Interviewer: How does a nanobody grip a surface that mixes acidic side chains with hydrophobic ones and exposed strand backbone? That is the problem posed by this ArnR1-like winged helix-turn-helix domain-containing protein from Capnocytophaga.

The target sequence is: MLLEEKIYLLQLIRDVNKGEEVSIPSIDRRIIRKYPEIIYQGKLKMYLSDLEEEGYLAFVDAITLQLTQKGKDCLTLYKPQQE

The starting nanobody is: QVQLQESGGGLVQPGGSLRLSCAASGFTSSIKVMRWYRQAPGEEREFVAFIITSDDSTNYADSVKGRFTISRDNGKNTLYLQMNSLKPEDTAVYFCVARFGMDSESWGQGTQVTVSS

Folding the sequences together gives this model.
């Protein structure tokens, strides 16, 4: 997973209901607009699982996740360069 | 593996209180989320509350907000549900659930809560 994909995915999750109880279908519906290859290659669930293992989010059930404080802190510290 | 055992259920009058406990044993360091569900006879299971073990953030079903409190004891691997202002609608079997990732969870056997005058 590229750093820009990771940051976009975390930002997308934060923007849905403040990162609380965010469903996989709602992420799927939104990420396909910028990174359709993640959906077409079936990578979304793998990427979300990797982010959980890194501590940025937690699955509260099989299709619903919540952004952790570590995930929120990651976005606060991120500084996109002149883009 | 993780095993879960609920306790603390019983019969209580409307307006009363109960505290449910869920003792976790086994490989408990792998638990990422702990949840309470409930199921009344003939109904689907209903979410009650969860706690995320990494930062202790919590969430509640609207039907229990302000009345129920989820918490845990870090040193004893025990999950709690404090239930106040109980109503007949809270009558159900309450299940403790531990989640280890997107597709992995363990369930307790449940404890009966009955709210009746």
């Amino acid at each position: 997973m590229l750093l820009e994909e990771k940051i976009y995915l975390l930002q997308l999750i934060r923007d849905v209901n403040k990162g609380e109880e965010v469903s996989i279908p709602s992420i799927d519906r939104r990420i396909i607009r910028k990174y359709p290859e993640i959906i077409y290659q079936g990578k979304l669930k793998m990427y979300l699982s990797d982010l959980e293992e890194e501590g940025y989010l937690a699955f509260v059930d099989a299709i619903t996740l919540q952004l952790t404080q570590k995930g929120k802190d990651c976005l606060t510290l991120y500084k996109p360069q002149q883009e | 593996q993780v095993q879960l055992q609920e306790s603390g259920g019983g019969l209580v009058q409307p307006g009363g209180s109960l505290r449910l406990s869920c003792a976790a044993s086994g490989f408990t360091s792998s638990i990422k989320v702990m949840r309470w569900y409930r199921q009344a006879p003939g109904e689907e299971r209903e979410f009650v509350a969860f706690i995320i073990t990494s930062d202790d953030s919590t969430n509640y079903a609207d039907s229990v907000k302000g009345r129920f409190t989820i918490s845990r004891d870090n040193g004893k691997n025990t999950l709690y549900l404090q239930m106040n202002s109980l109503k007949p609608e809270d009558t159900a079997v309450y299940f403790c659930v531990a989640r280890f990732g997107m597709d992995s969870e363990s369930w307790g056997q449940g404890t009966q809560v009955t709210v009746s005058s």

Designer: It has to reconcile charge, shape and hydrogen bonding. All structures and binding effects here come from prediction, not laboratory measurement. Numbering runs sequentially along each chain, with no antibody scheme. Each design modifies the reference, meaning the best so far.

Interviewer: Start with D55L/R99H. What do the old residues touch?

Designer: In CDR2, D55 rests against target Q69 and hydrogen-bonds to its backbone. In CDR3, R99 lies against target V60 and D61, bonding to the backbone of F59 and D61. Computed binding goes down sharply, and no reliable pose emerges. Both changes probably cost hydrogen bonds, but their effects can't be separated.

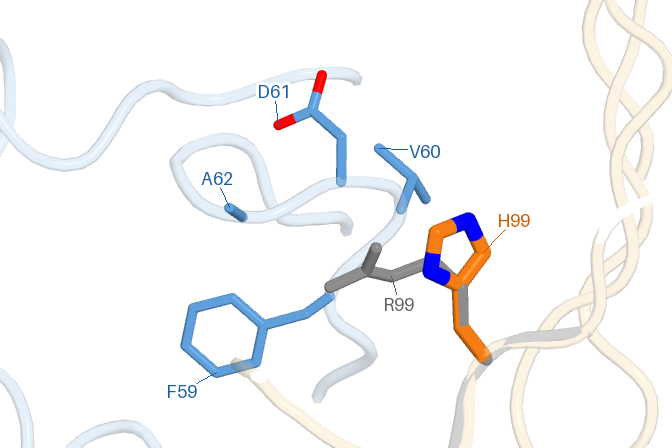
R99H overlaid on the earlier pose near target F59 to A62, with the old side chain gray, the new orange and target residues blue. Throughout, dashed lines are the polar contacts of just the one model drawn; the description keeps to bonds found in a majority of the models.

Interviewer: And R35H/D55S/R99H?

Designer: This also involves R35 in CDR1, which contacts target V60, bonds to its backbone and forms a salt bridge with D61. The combination is predicted to impair binding severely, leaving the placement uncertain. Histidine is shorter than arginine and mostly neutral, so it may serve this acidic strand poorly.

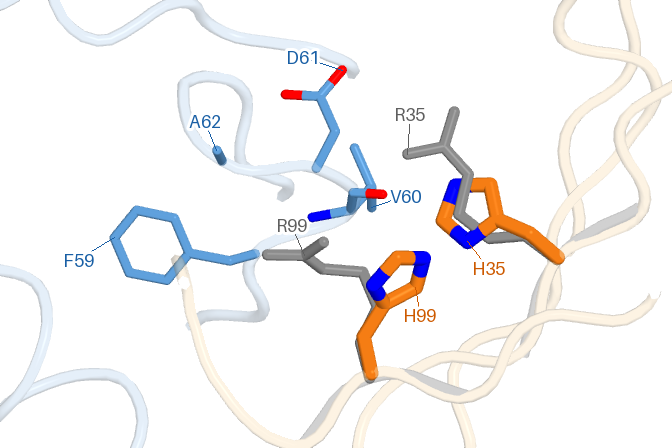
R35H and R99H overlaid on the earlier pose near target F59 to A62.

Interviewer: What about G101S?

Designer: G101 in CDR3 only brushes target E52 and F59. Computed binding goes up, and this becomes the reference. Serine makes the same faint contacts, so they don't explain the gain; it may restrain the flexible loop.

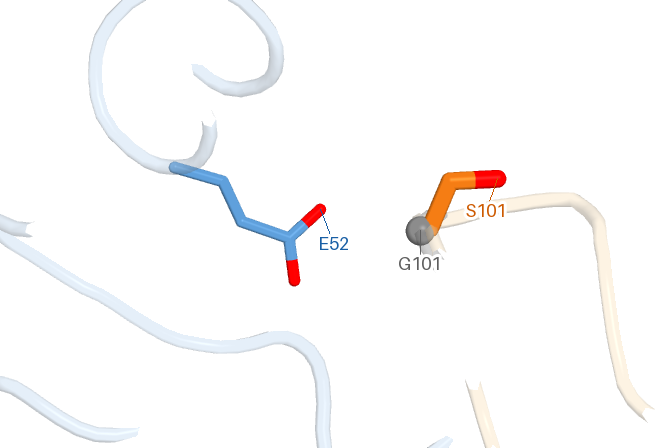
G101S beside target E52.

Interviewer: Suppose we take R99K.

Designer: That alters only the arginine lying along target F59 to D61. Computed binding drops steeply, with no dependable pose. Lysine keeps the charge, which suggests that arginine's reach and its flat, hydrogen-donating guanidinium group matter.

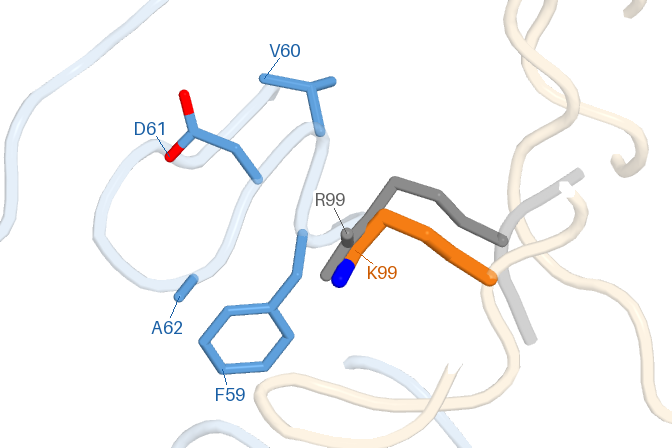
R99K beside target F59 to A62.

Interviewer: How about S54L/R99I?

Designer: S54 in CDR2 grazes target T68, while R99 bonds to the strand backbone. The pair is predicted to impair binding greatly, and the model can't settle on a complex. Isoleucine's side chain cannot donate hydrogen bonds, a plausible cause, though leucine's part is unknown.

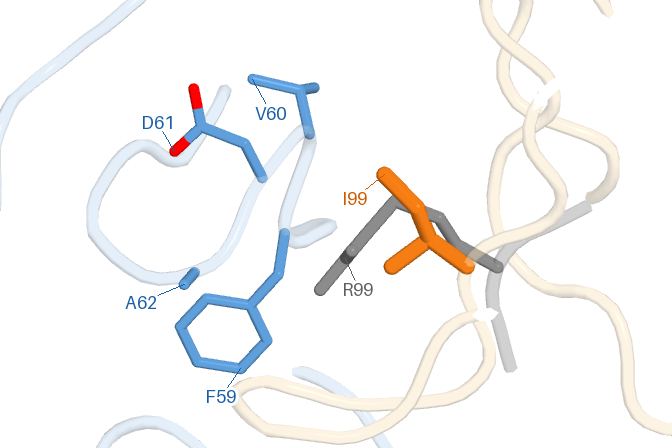
R99I beside target F59 to A62.

Interviewer: Where does R35K/N59Q lead?

Designer: R35 engages target V60 and D61, and the binder's N59, in CDR2, hydrogen-bonds to target E21. Together the changes are predicted to improve binding, and both carry forward. K35 keeps the bond to V60's backbone without the salt bridge, while Q59 bonds to target E20. Glutamine's extra length may help, but neither change can claim the credit alone.

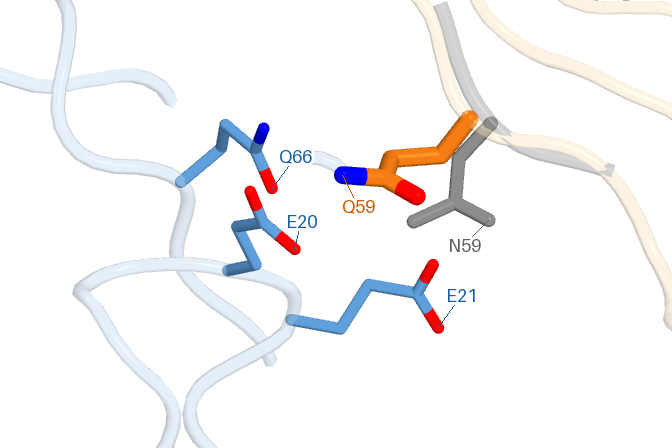
N59Q with target E20, E21 and Q66.

Interviewer: What happens with I52S/D55T/S101N?

Designer: The binder's I52, in CDR2, nestles against target A58 and Q66; D55 holds target Q69, and S101 skims E52 and F59. Computed binding falls a long way, and the pose is unresolved. Losing isoleucine's bulk or aspartate's carboxylate could be responsible.

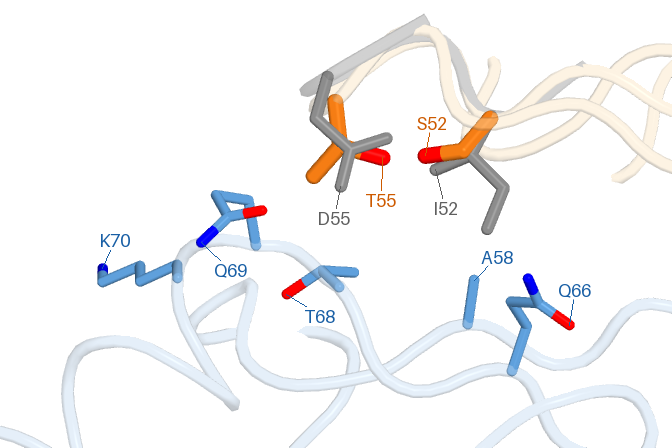
I52S and D55T overlaid on the earlier pose near target A58, Q66 and T68 to K70.

Interviewer: Consider V33A/K35L/I52Y.

Designer: V33 in CDR1 touches target V60, K35 bonds to that residue's backbone, and I52 meets target A58 and Q66. This is predicted to impair binding heavily, with no trustworthy arrangement. Alanine covers less, leucine lacks the amine, and tyrosine may crowd the strands; any could contribute.

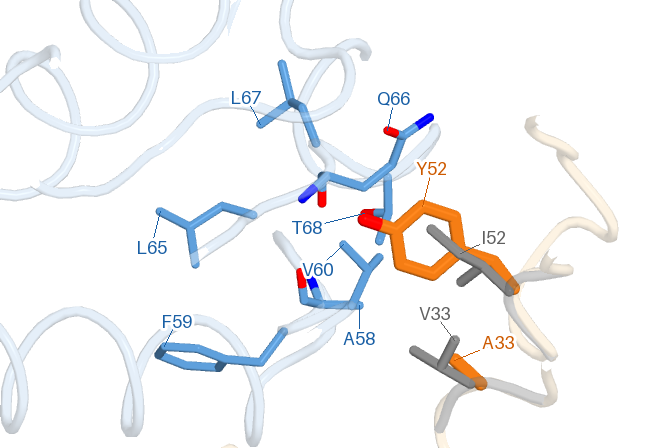
V33A and I52Y overlaid on the earlier pose near target A58 to V60 and L65 to T68.

Interviewer: And S57G/M102R/D103L?

Designer: S57 in CDR2 lightly touches target Q66. In CDR3, M102 lies against target K45 and F59, and D103 has no lasting partner. Computed binding goes up, making this the reference. G57 has no stable contact, L103 grazes target A62, and R102 spans K45, F59 and A62 despite sharing K45's positive charge. Broader packing may help, as may removing an aspartate near an acidic target.

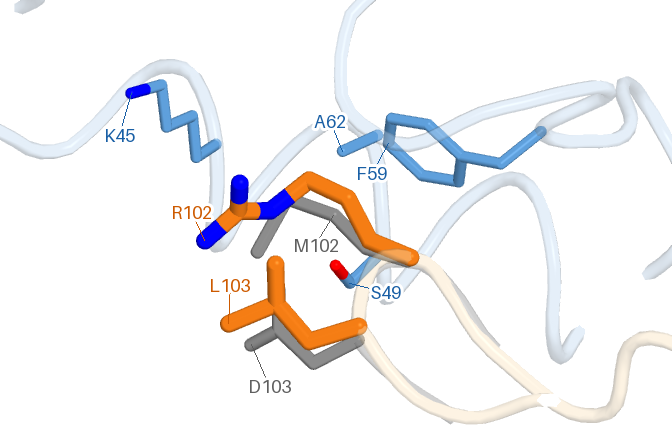
M102R and D103L with target K45, S49, F59 and A62.

Interviewer: What does K35R/D55S/L103F do?

Designer: K35 bonds to target V60, D55 to Q69, and L103 sits at the edge of A62. Down goes computed binding, by a wide margin, and no pose is convincing. R35 was compatible with the starting pose, so suspicion leans toward the other changes, without proof.

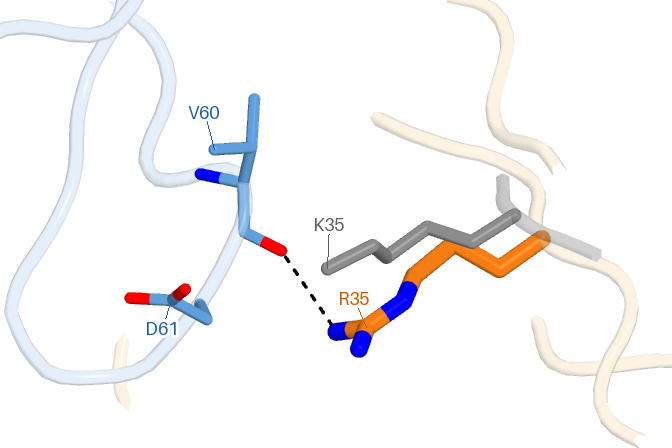
K35R beside target V60 and D61.

Interviewer: Take the reversions Q59N/R102M.

Designer: Q59 bonds to target E20 and leans on E21, while R102 covers target K45, F59 and A62. Reverting them is predicted to impair binding. N59 bonds to E21 instead, and M102 keeps arginine's packing partners. The loss could come from either position.

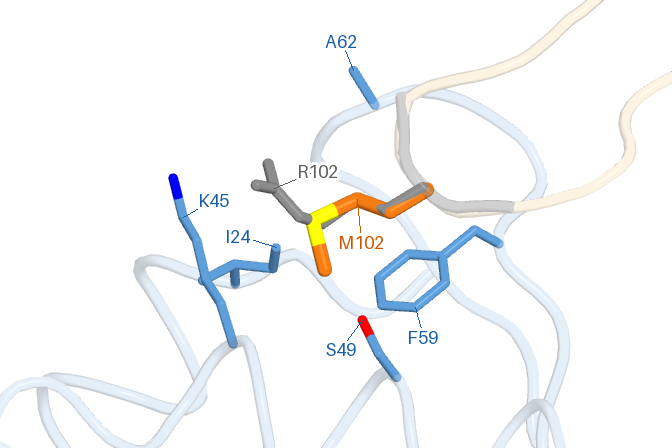
R102M with target I24, K45, S49, F59 and A62.

Interviewer: What about R102N?

Designer: This replaces the arginine across target K45, F59 and A62, and computed binding goes down a great deal. Asparagine makes no lasting contact, probably because it is too short. The interface also shifts: D55 loses packing against target Q69 and R99 against V60. In exchange, R99 forms a salt bridge with target E52, K35 meets V60 and L103 meets F59, apparently without compensating.

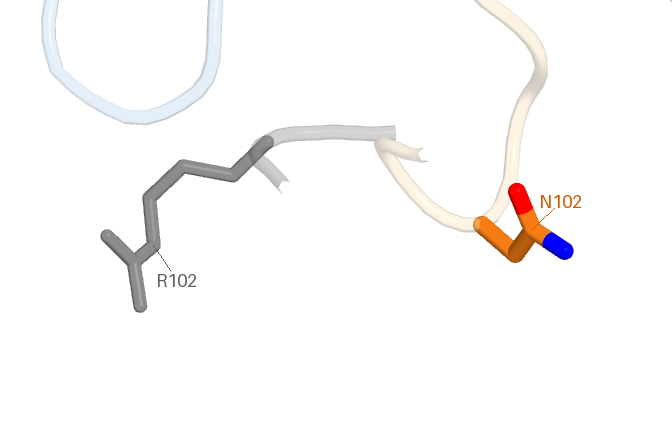
R102N, with the old binder overlaid on the new pose and no target residue near enough to draw.

Interviewer: And L103Y?

Designer: L103 makes only glancing contact with target A62. The change is predicted to impair binding substantially. Tyrosine brushes target K45 instead, which hardly explains such a loss; its ring might disturb the shape of CDR3.

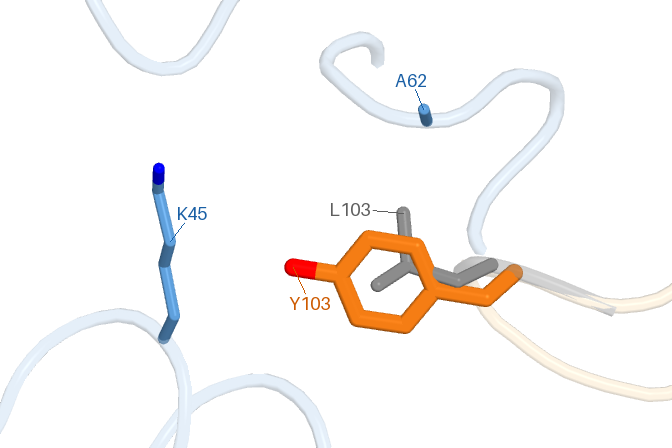
L103Y with target K45 and A62.

Interviewer: How does F50L/F100H fare?

Designer: F50 in CDR2 covers target E21, V60 and Q66, while F100 in CDR3 skims target E52 and E53. Computed binding declines markedly. L50 retains only V60, H100 keeps the faint contacts, and the binder's Q59 switches its bond from target E20 to Q66. Losing F50's broad ring is the likelier cause, though it isn't isolated.

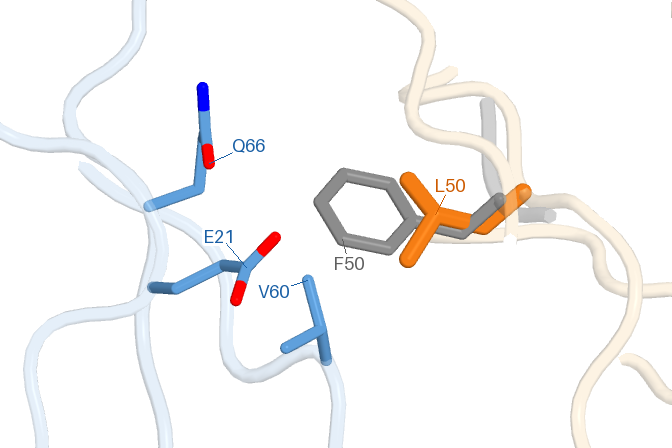
F50L with target E21, V60 and Q66.

Interviewer: What of R102K?

Designer: The starting point is again arginine against target K45, F59 and A62. Lysine is predicted to impair binding badly, and the pose becomes uncertain. Charge alone seems insufficient: lysine may keep the repulsion from K45 without offering arginine's flat packing surface.

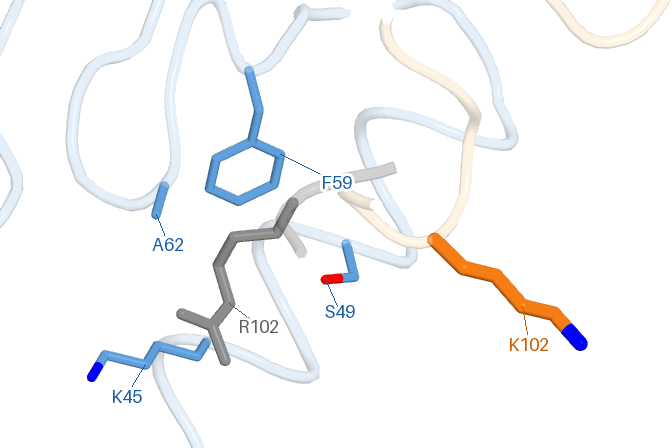
R102K overlaid on the earlier pose near target K45, S49, F59 and A62.

Interviewer: And R102M by itself?

Designer: With only that arginine over target K45, F59 and A62 replaced, computed binding goes down, though less than with asparagine or lysine. Methionine reaches the same residues, so the contacts don't explain arginine's edge. A long neutral chain seems a partial substitute, and guanidinium may fit the surface better.

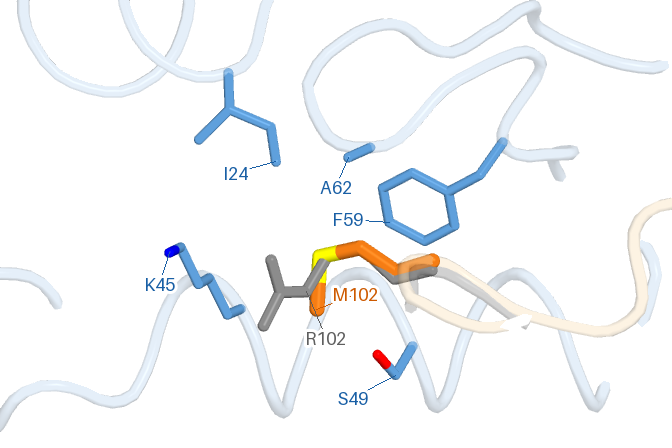
R102M beside target I24, K45, S49, F59 and A62.

Interviewer: What follows from R99P?

Designer: In this reference, R99 bonds to the backbone of target F59 and V60 and lies against V60 and D61. Proline is predicted to impair binding drastically, leaving no credible pose. It cannot supply those bonds and may also bend CDR3.

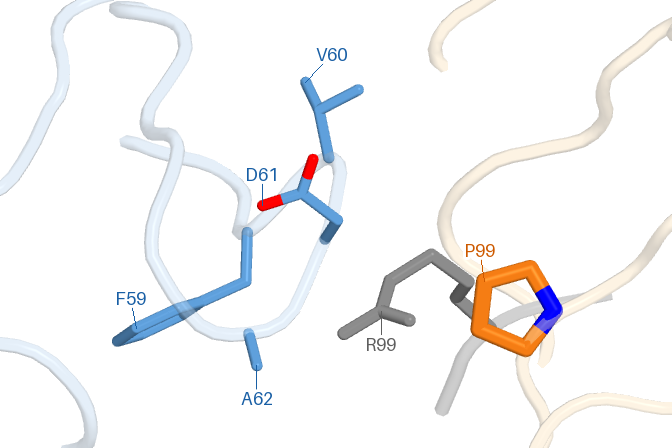
R99P beside target F59 to A62.

Interviewer: And F100Y?

Designer: F100 has just slight contact with target E52 and E53. Computed binding stays about level, so the reference stands. Tyrosine grazes only E52, and its hydroxyl appears to add nothing useful.

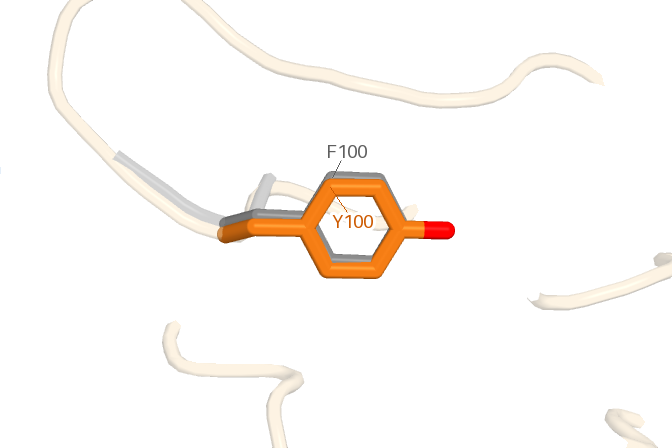
F100Y, with no target residue near enough to draw.

Interviewer: Which design comes out best overall?

Designer: The one carrying R35K/S57G/N59Q/G101S/M102R/D103L. Its predicted binding is far better than the start's, and its interface is modelled with confidence.

Its sequence is: QVQLQESGGGLVQPGGSLRLSCAASGFTSSIKVMKWYRQAPGEEREFVAFIITSDDGTQYADSVKGRFTISRDNGKNTLYLQMNSLKPEDTAVYFCVARFSRLSESWGQGTQVTVSS

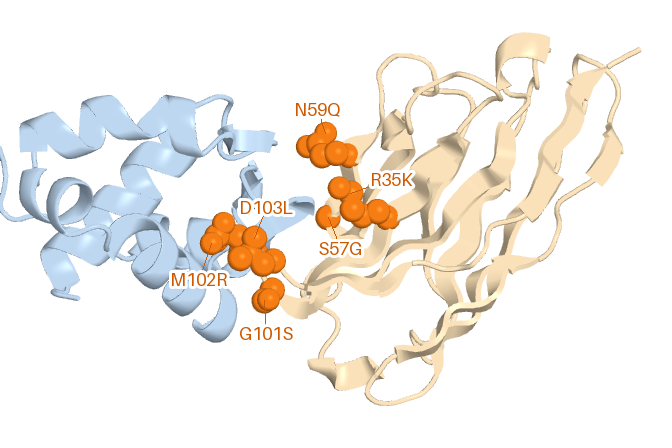
The final complex, with the target pale blue, the binder pale orange and the changed side chains as orange spheres.

Interviewer: So what does this target want from a binder?

Designer: The predictions favor hydrogen-bond donors along the backbone of target F59 and V60: arginine at binder position 99, where even lysine falls far short, supported by K35. Around them, the binder's V33, F50 and I52 provide hydrophobic cover for target V60, A58 and Q66. At the edges, binder K32 pairs with target E53, D55 holds Q69, and Q59 reaches E20, though these roles aren't tested singly. In CDR3, the predictions prefer serine to glycine at 101 and arginine at 102, despite nearby target K45, while 100 accepts phenylalanine or tyrosine.

They argue against replacing R99, putting asparagine or lysine at 102, or putting tyrosine at 103. More tentatively, since the evidence comes from combined changes, they discourage shrinking the hydrophobic cover or giving up D55.